Client: The target is a bacterial DUF190 domain-containing protein: MTRFIGEKILMRIFIGEGDRWGSSPLHEALLELLRREGCAGATVLRGVAGFGASSVCHTARLLDLSADLPMVVEVVDDQERLDALMPKIDDMMTGGMITLEKATVIRYTPAGKGAAATP

The starting minibinder is: SRRDELIGVGEKVRERINKKFGREDDFIIAVTENGASLIAVDYPYRAAAIIPDGDMVTVTVHYKDEKDGEGKSVTRTRRIEDVIN

Predicted complex (target, then binder):
Amino acid sequence: MTRFIGEKILMRIFIGEGDRWGSSPLHEALLELLRREGCAGATVLRGVAGFGASSVCHTARLLDLSADLPMVVEVVDDQERLDALMPKIDDMMTGGMITLEKATVIRYTPAGKGAAATP
Amino acid sequence: SRRDELIGVGEKVRERINKKFGREDDFIIAVTENGASLIAVDYPYRAAAIIPDGDMVTVTVHYKDEKDGEGKSVTRTRRIEDVIN
Repeated sequence: MTRFIGEKILMRIFIGEGDRWGSSPLHEALLELLRREGCAGATVLRGVAGFGASSVCHTARLLDLSADLPMVVEVVDDQERLDALMPKIDDMMTGGMITLEKATVIRYTPAGKGAAATP
Repeated sequence: SRRDELIGVGEKVRERINKKFGREDDFIIAVTENGASLIAVDYPYRAAAIIPDGDMVTVTVHYKDEKDGEGKSVTRTRRIEDVIN
């Protein structure tokens, strides 16, 4: 088990489930872009009525979320790589928002696999 | 420290997700000022949000249900020390 610790940027891309890029759902196209460009990791969180932000603070927000379920694409990488990707991401966005924050990142990889993918 | 606690919670959540779904997915644990996230290195879609509040932590695990392809989540609030131990 190989363990990496470092500082990276956590980027969250907030989009709608119905957003599209060409013939594909936008969230799938974004994941493909991020994977093709070699980002360290990326995932999609499908919003449900209780997606984190509203469930912690206020139950009335369930009504606000019922009509348009959010999708969140999360990616972690170096600031430099994300900056290079931002123009492409901006071009694909039809709305939504992107947040960036500093993160201490810990990655565990099985011995002999993925260890060569260090930055 | 809060950072160390969130790393510990993240490690336990990663182990629990992999055990629960019978998989060996790699995750990145990203710790910020507001909490932590588990981010998949590869597909499939599995993730977690970890939000602390005092001695408590609220963990939401997000996944794609294999039966219908829909996003689902499970949320629990527990004491941080109970998650780590």

Consultant: Every structure and outcome here is a computed prediction, not a measurement.

Client: Which way does binding move with the binder mutations I28L/G71L?

Consultant: Predicted binding improves greatly, making this the current lead. On the binder's first strand, L28 keeps isoleucine's contacts with target A40, V105 and R107 and adds V76. On the fifth, G71 only grazes target R46, whereas leucine rests against target V44, R46 and M71. Both plausibly bury more nonpolar surface, but their shares can't be separated.

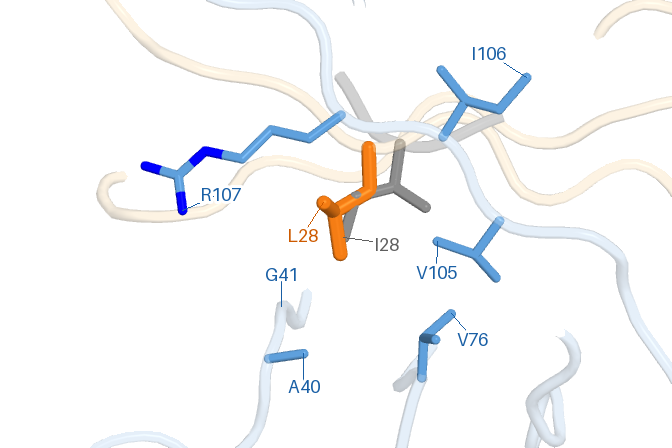
I28L near target A40, V76, V105 and R107, with the old side chain gray, the new one orange and target residues blue. Throughout, dashed lines are the polar contacts of just the one model drawn; the text counts only contacts that most of the models share.

Client: Does R3W/L38S weaken the interaction?

Consultant: Yes, the modelled interaction weakens sharply. In the first helix, W3 keeps arginine's contact with target T104 and adds a hydrogen bond. On the second strand, S38 loses leucine's light touch on target T43, and binder A40 loses its backbone bond to target A42. Serine may support that strand poorly.

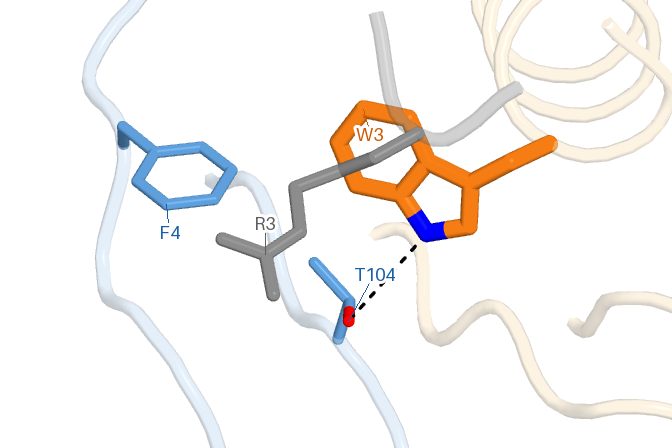
R3W beside target F4 and T104.

Client: With E24P/D26E, would the binder hold on more firmly?

Consultant: No, it is predicted to hold about as firmly as the current lead. Proline gives up the loop's contact with target P110. E26 loses packing against target T109 but keeps the negative charge and the salt bridge to target R107, which may matter more.

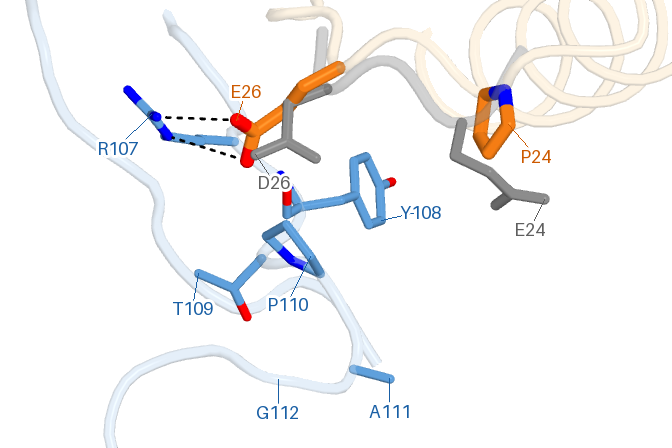
E24P/D26E near target R107, T109 and P110.

Client: L28I/A47E would impair recognition. True?

Consultant: True, predicted recognition suffers badly. Returning to isoleucine loses contact with target V76 and R107. On the third strand, E47 lies against target T43 and L45 as alanine does, but brings a negative charge near target E74. Poorer packing and repulsion could both contribute.

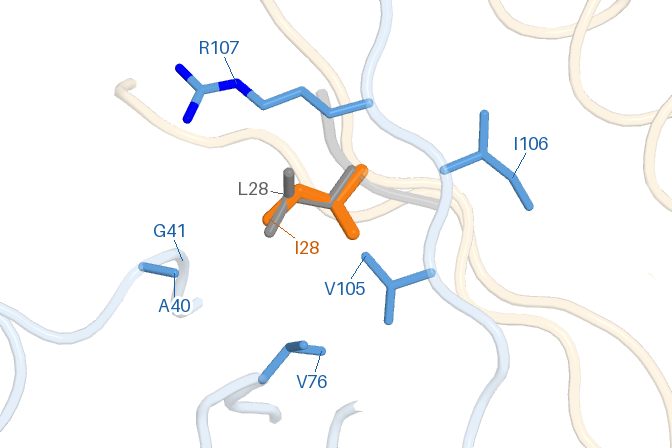
L28I among target A40, V76, V105 and R107.

Client: What direction does binding take with L28K/P44V?

Consultant: Computed binding deteriorates steeply. Lysine still reaches target V105 and R107 but loses A40 and V76, and its charge probably suits this largely nonpolar patch poorly. In the binder's loop, P44 contacts target L31 and makes backbone bonds with target T43 and V44; valine merely brushes target A42 and T43.

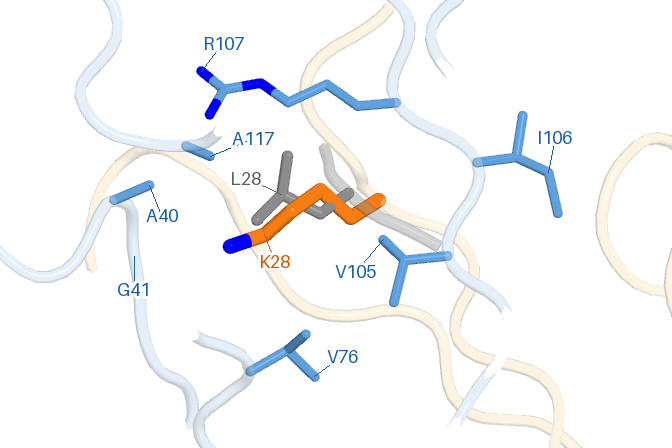
L28K near target A40, V76, V105 and R107.

Client: Is the interaction weaker with R14K/A30S?

Consultant: Yes, it is predicted to weaken. The binder's helical R14 lies against target Y108, while lysine, lacking arginine's flat tip, hardly reaches it. Binder position 30 only skims the target either way, though serine puts a hydroxyl near nonpolar target L10, V76 and V105. Either mutation could be responsible.

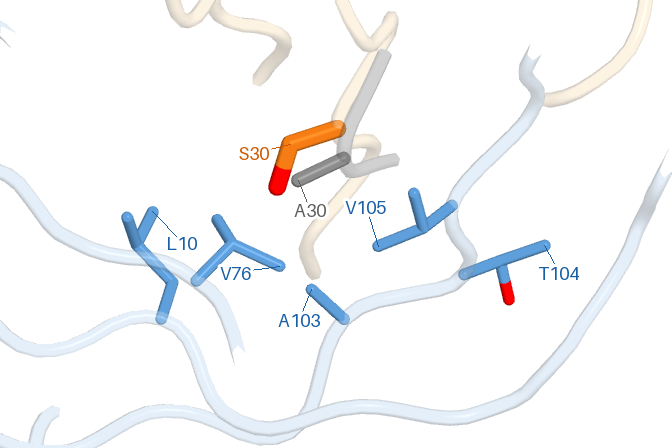
A30S near target L10, V76 and V105.

Client: Would A49T/H62Y give a firmer hold?

Consultant: No, the expected hold is about the same. On the fourth strand, tyrosine replaces histidine against target L45, one ring for another. T49 just reaches that leucine, where alanine has no steady contact. The current lead stays.

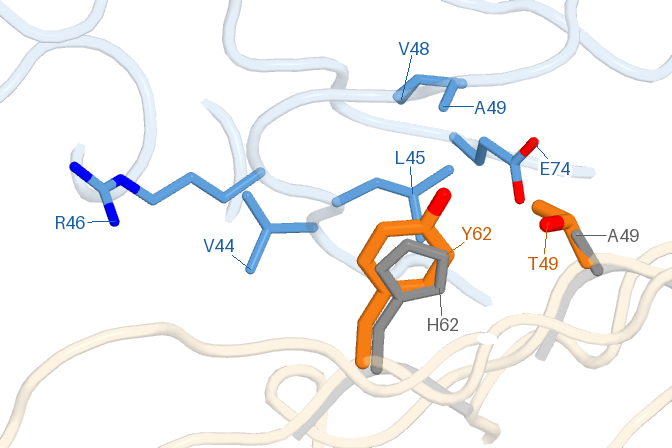
A49T/H62Y around target L45 and R46.

Client: Is it true that L38I/A40M would impair recognition?

Consultant: True, modelled recognition is impaired. I38 loses the slight contact with target T43, and M40 loses alanine's backbone hydrogen bond to target A42. Added branching and bulk may keep the binder's second strand from seating closely.

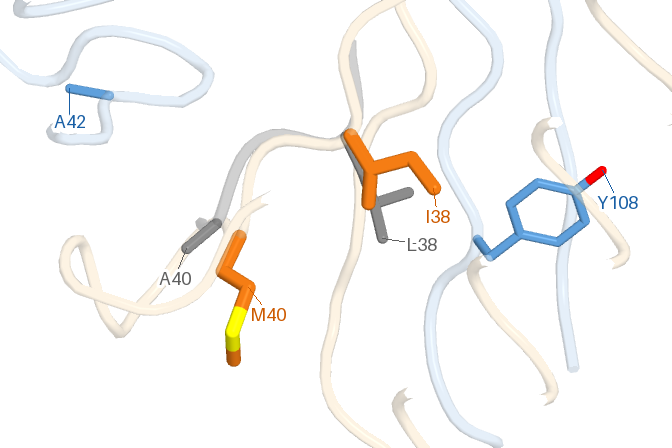
L38I/A40M with target A42 and Y108.

Client: How does binding change with I29L/A49T?

Consultant: Predicted binding improves, and both mutations join the current lead. Like isoleucine, L29 bonds to the backbone of target I106 and rests on target Y108. T49 now packs against target L45, which alanine does not. Since A49T brings no gain alongside H62Y, the benefit may depend on L29 or on the combination.

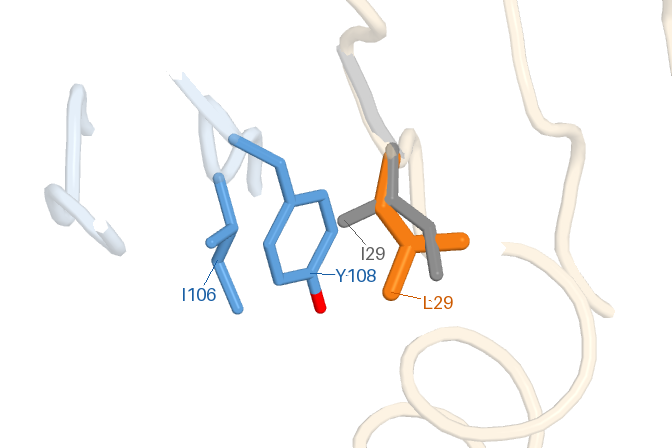
I29L beside target I106 and Y108.

Client: Does F27Y/L28N loosen the interaction?

Consultant: Yes, the computed interaction weakens. Y27 preserves the backbone bond to target Y108, but N28 keeps only target V105, losing A40, V76 and R107. A small polar amide seems a poor substitute for leucine on this patch.

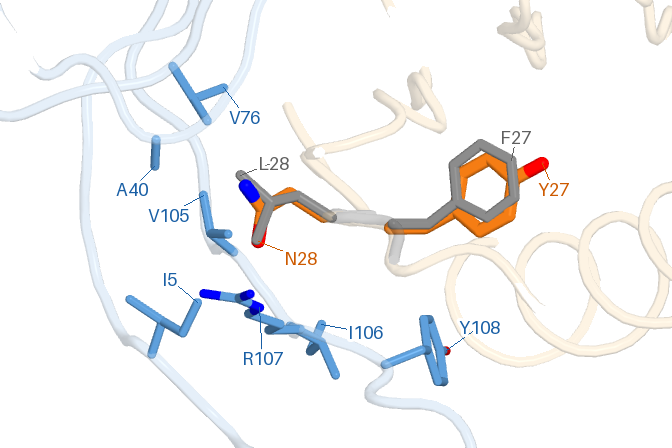
F27Y/L28N near target A40, V76, V105 and Y108.

Client: Would the binder grip more firmly with I39T/I51E?

Consultant: No, the predicted grip is much as before. On the second strand, I39 contacts target G41, A42 and V76; threonine, similarly branched, contacts target G41 and T43. On the third, E51 loses only a glancing touch on target A49, so little seems to be at stake.

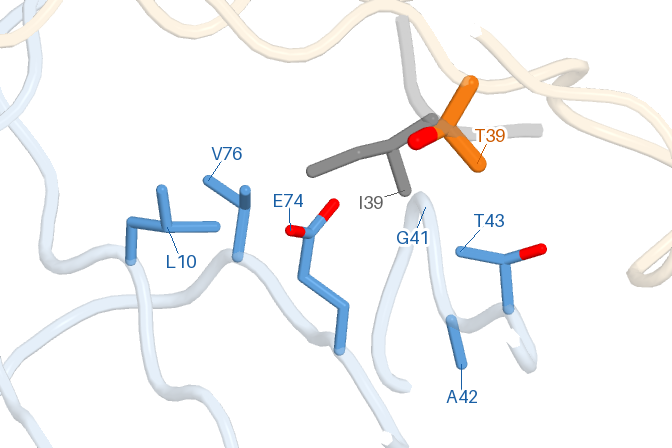
I39T near target G41, A42, T43 and V76.

Client: N34H/T49V would harm recognition. True?

Consultant: Not true; predicted recognition stays steady. The binder's loop trades N34's hydrogen bonds with target S54 and E101 for histidine packing along target G52, A53 and S54. Binder position 49 shifts from target L45 to F51. The new contacts may offset the losses.

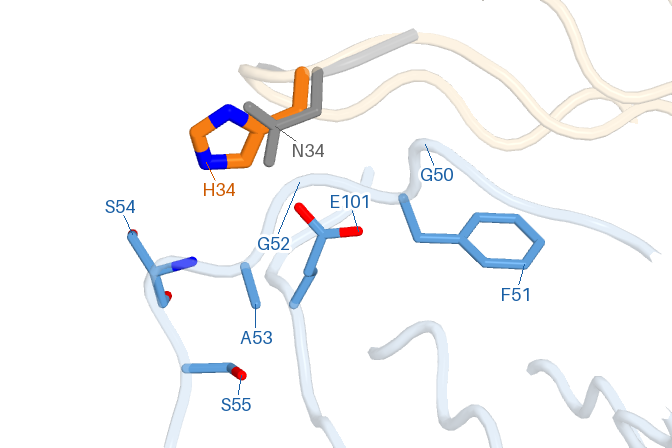
N34H near target G52, A53, S54 and E101.

Client: Which way does D26Q/N34I take binding?

Consultant: Predicted binding deteriorates severely, and no reliable bound arrangement emerges. Judging from the current lead, neutral glutamine would forfeit the salt bridge to target R107, and isoleucine could not make asparagine's hydrogen bonds to target S54 and E101.

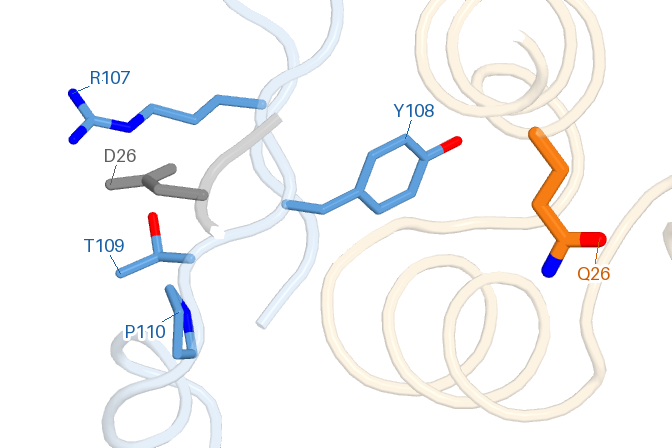
D26Q laid onto the current lead's pose, near target R107 and P110.

Client: Does L29Y/D42I weaken the interaction?

Consultant: Yes, greatly in the prediction, which leaves the binder's placement uncertain. Tyrosine might crowd the spot where L29 meets target I106 and Y108, while isoleucine might disturb the loop where D42 makes a backbone hydrogen bond with target R35.

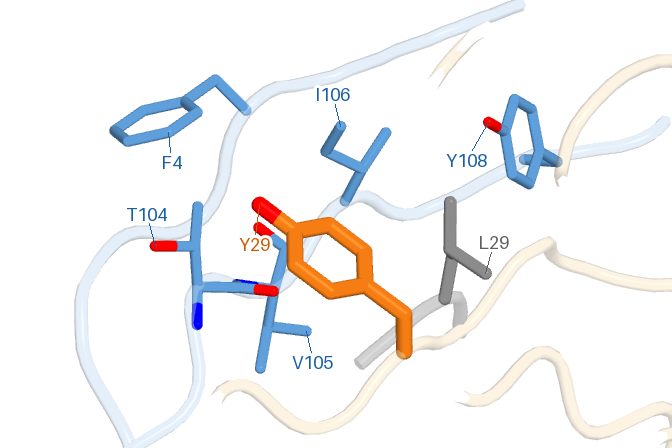
L29Y laid onto the current lead's pose, beside target I106 and Y108.

Client: Would R3E/D26E make the hold firmer?

Consultant: No, the modelled hold is similar. E3 still contacts target T104 despite the reversed charge, and adds a hydrogen bond. E26 retains the salt bridge to target R107 and packing on P110, and also reaches target T109, without evident benefit.

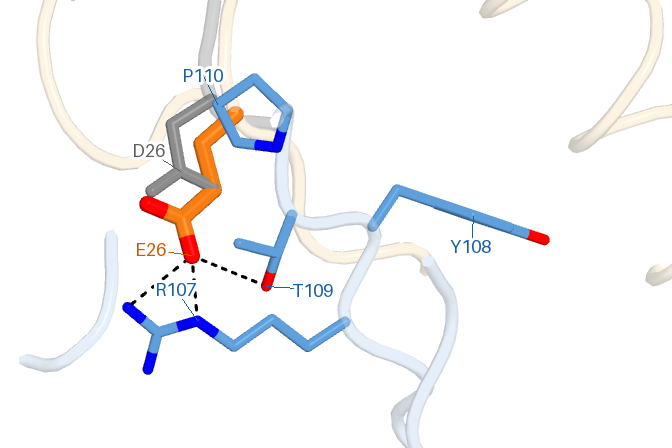
D26E near target R107, T109 and P110.

Client: Suppose I say D26E/E81A impairs recognition. True?

Consultant: Not true; computed recognition holds steady. E26 again pairs with target R107, suggesting that either acid serves. Binder position 81, in the second helix, has no lasting target contact as glutamate or alanine.

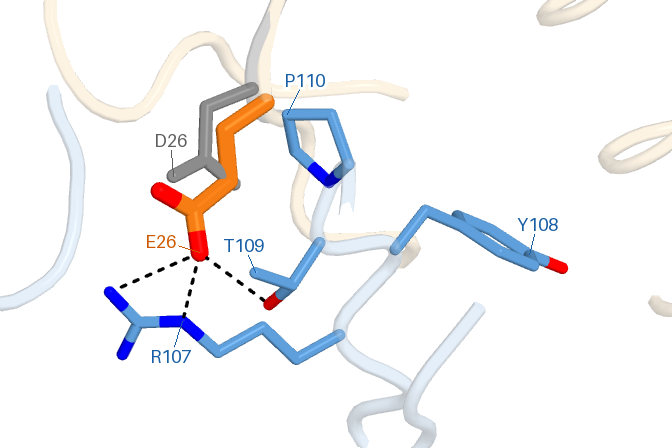
D26E alongside target R107 through P110.

Client: Where does binding go with E11D/E33V?

Consultant: Predicted binding falls sharply, with no dependable pose. The shorter aspartate may lose E11's reach from the first helix to target Y108. The loop's E33 only grazes target S54, so its contacts say little about valine's effect.

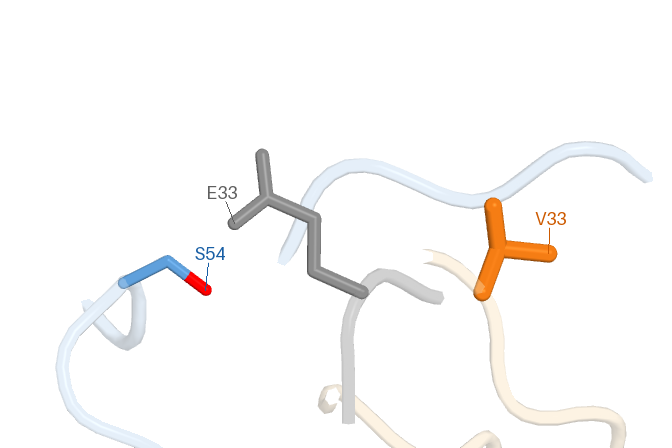
E33V laid onto the current lead's pose, near target S54.

Client: Does the step to D25F/S73A weaken the interaction?

Consultant: No, the predicted interaction tightens, and this becomes the current lead. Binder loop position 25 only brushes target Y108 and P110 before and after, and position 73, on the fifth strand, makes no steady contact. Binder F27 gains packing against target Y108, but the second strand loses contacts, so the interface doesn't clearly explain the gain.

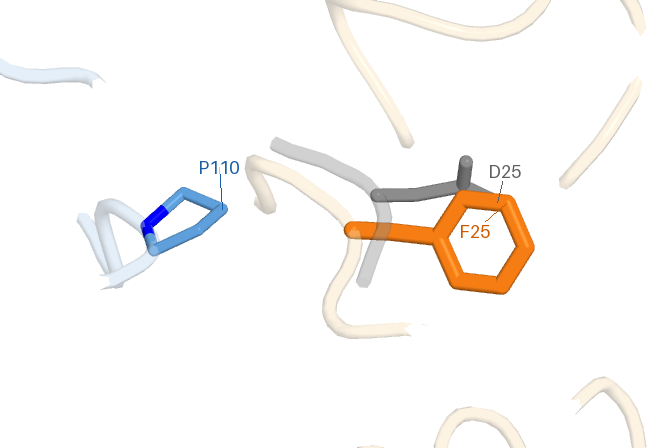
D25F near target P110.

Client: Which design is best overall?

Consultant: The one carrying D25F/I28L/I29L/A49T/G71L/S73A, predicted to bind far better than the start, with a confidently modelled interface: SRRDELIGVGEKVRERINKKFGREFDFLLAVTENGASLIAVDYPYRAATIIPDGDMVTVTVHYKDEKDGELKAVTRTRRIEDVIN

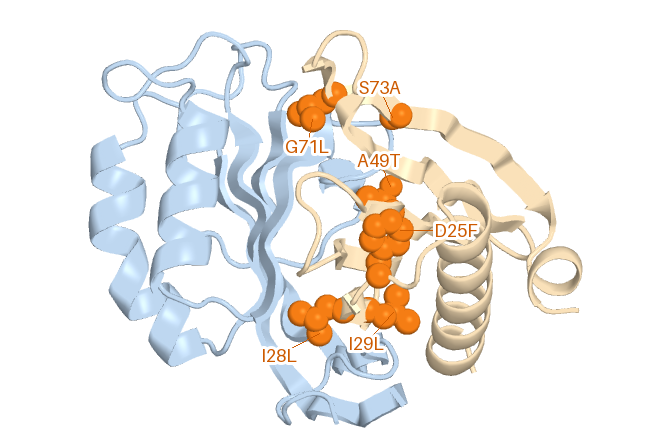
The final complex, with the target pale blue, the binder pale orange and side chains that differ from the start as orange spheres.

Client: What does this target want from a binder?

Consultant: The predictions favor a strand whose positions 27, 29 and 31 pair with the backbone of target Y108, I106 and T104. Along it, they favor an acid at 26 for target R107, leucine at 28 for the patch around target A40 and V105, and leucine at 29. Binder E11 and R14 help cover target Y108, while polar T32 and N34 bond to target E101. Alanine at 40, threonine or valine at 49 near target L45 and F51, and leucine at 71 near target R46 also suit the better designs.

They disfavor polar or charged residues at binder position 28, losing the charge at 26, an acid at 47 near target E74, and extra bulk at 29 or 40. Because the mutations come in pairs, each of these preferences remains an inference.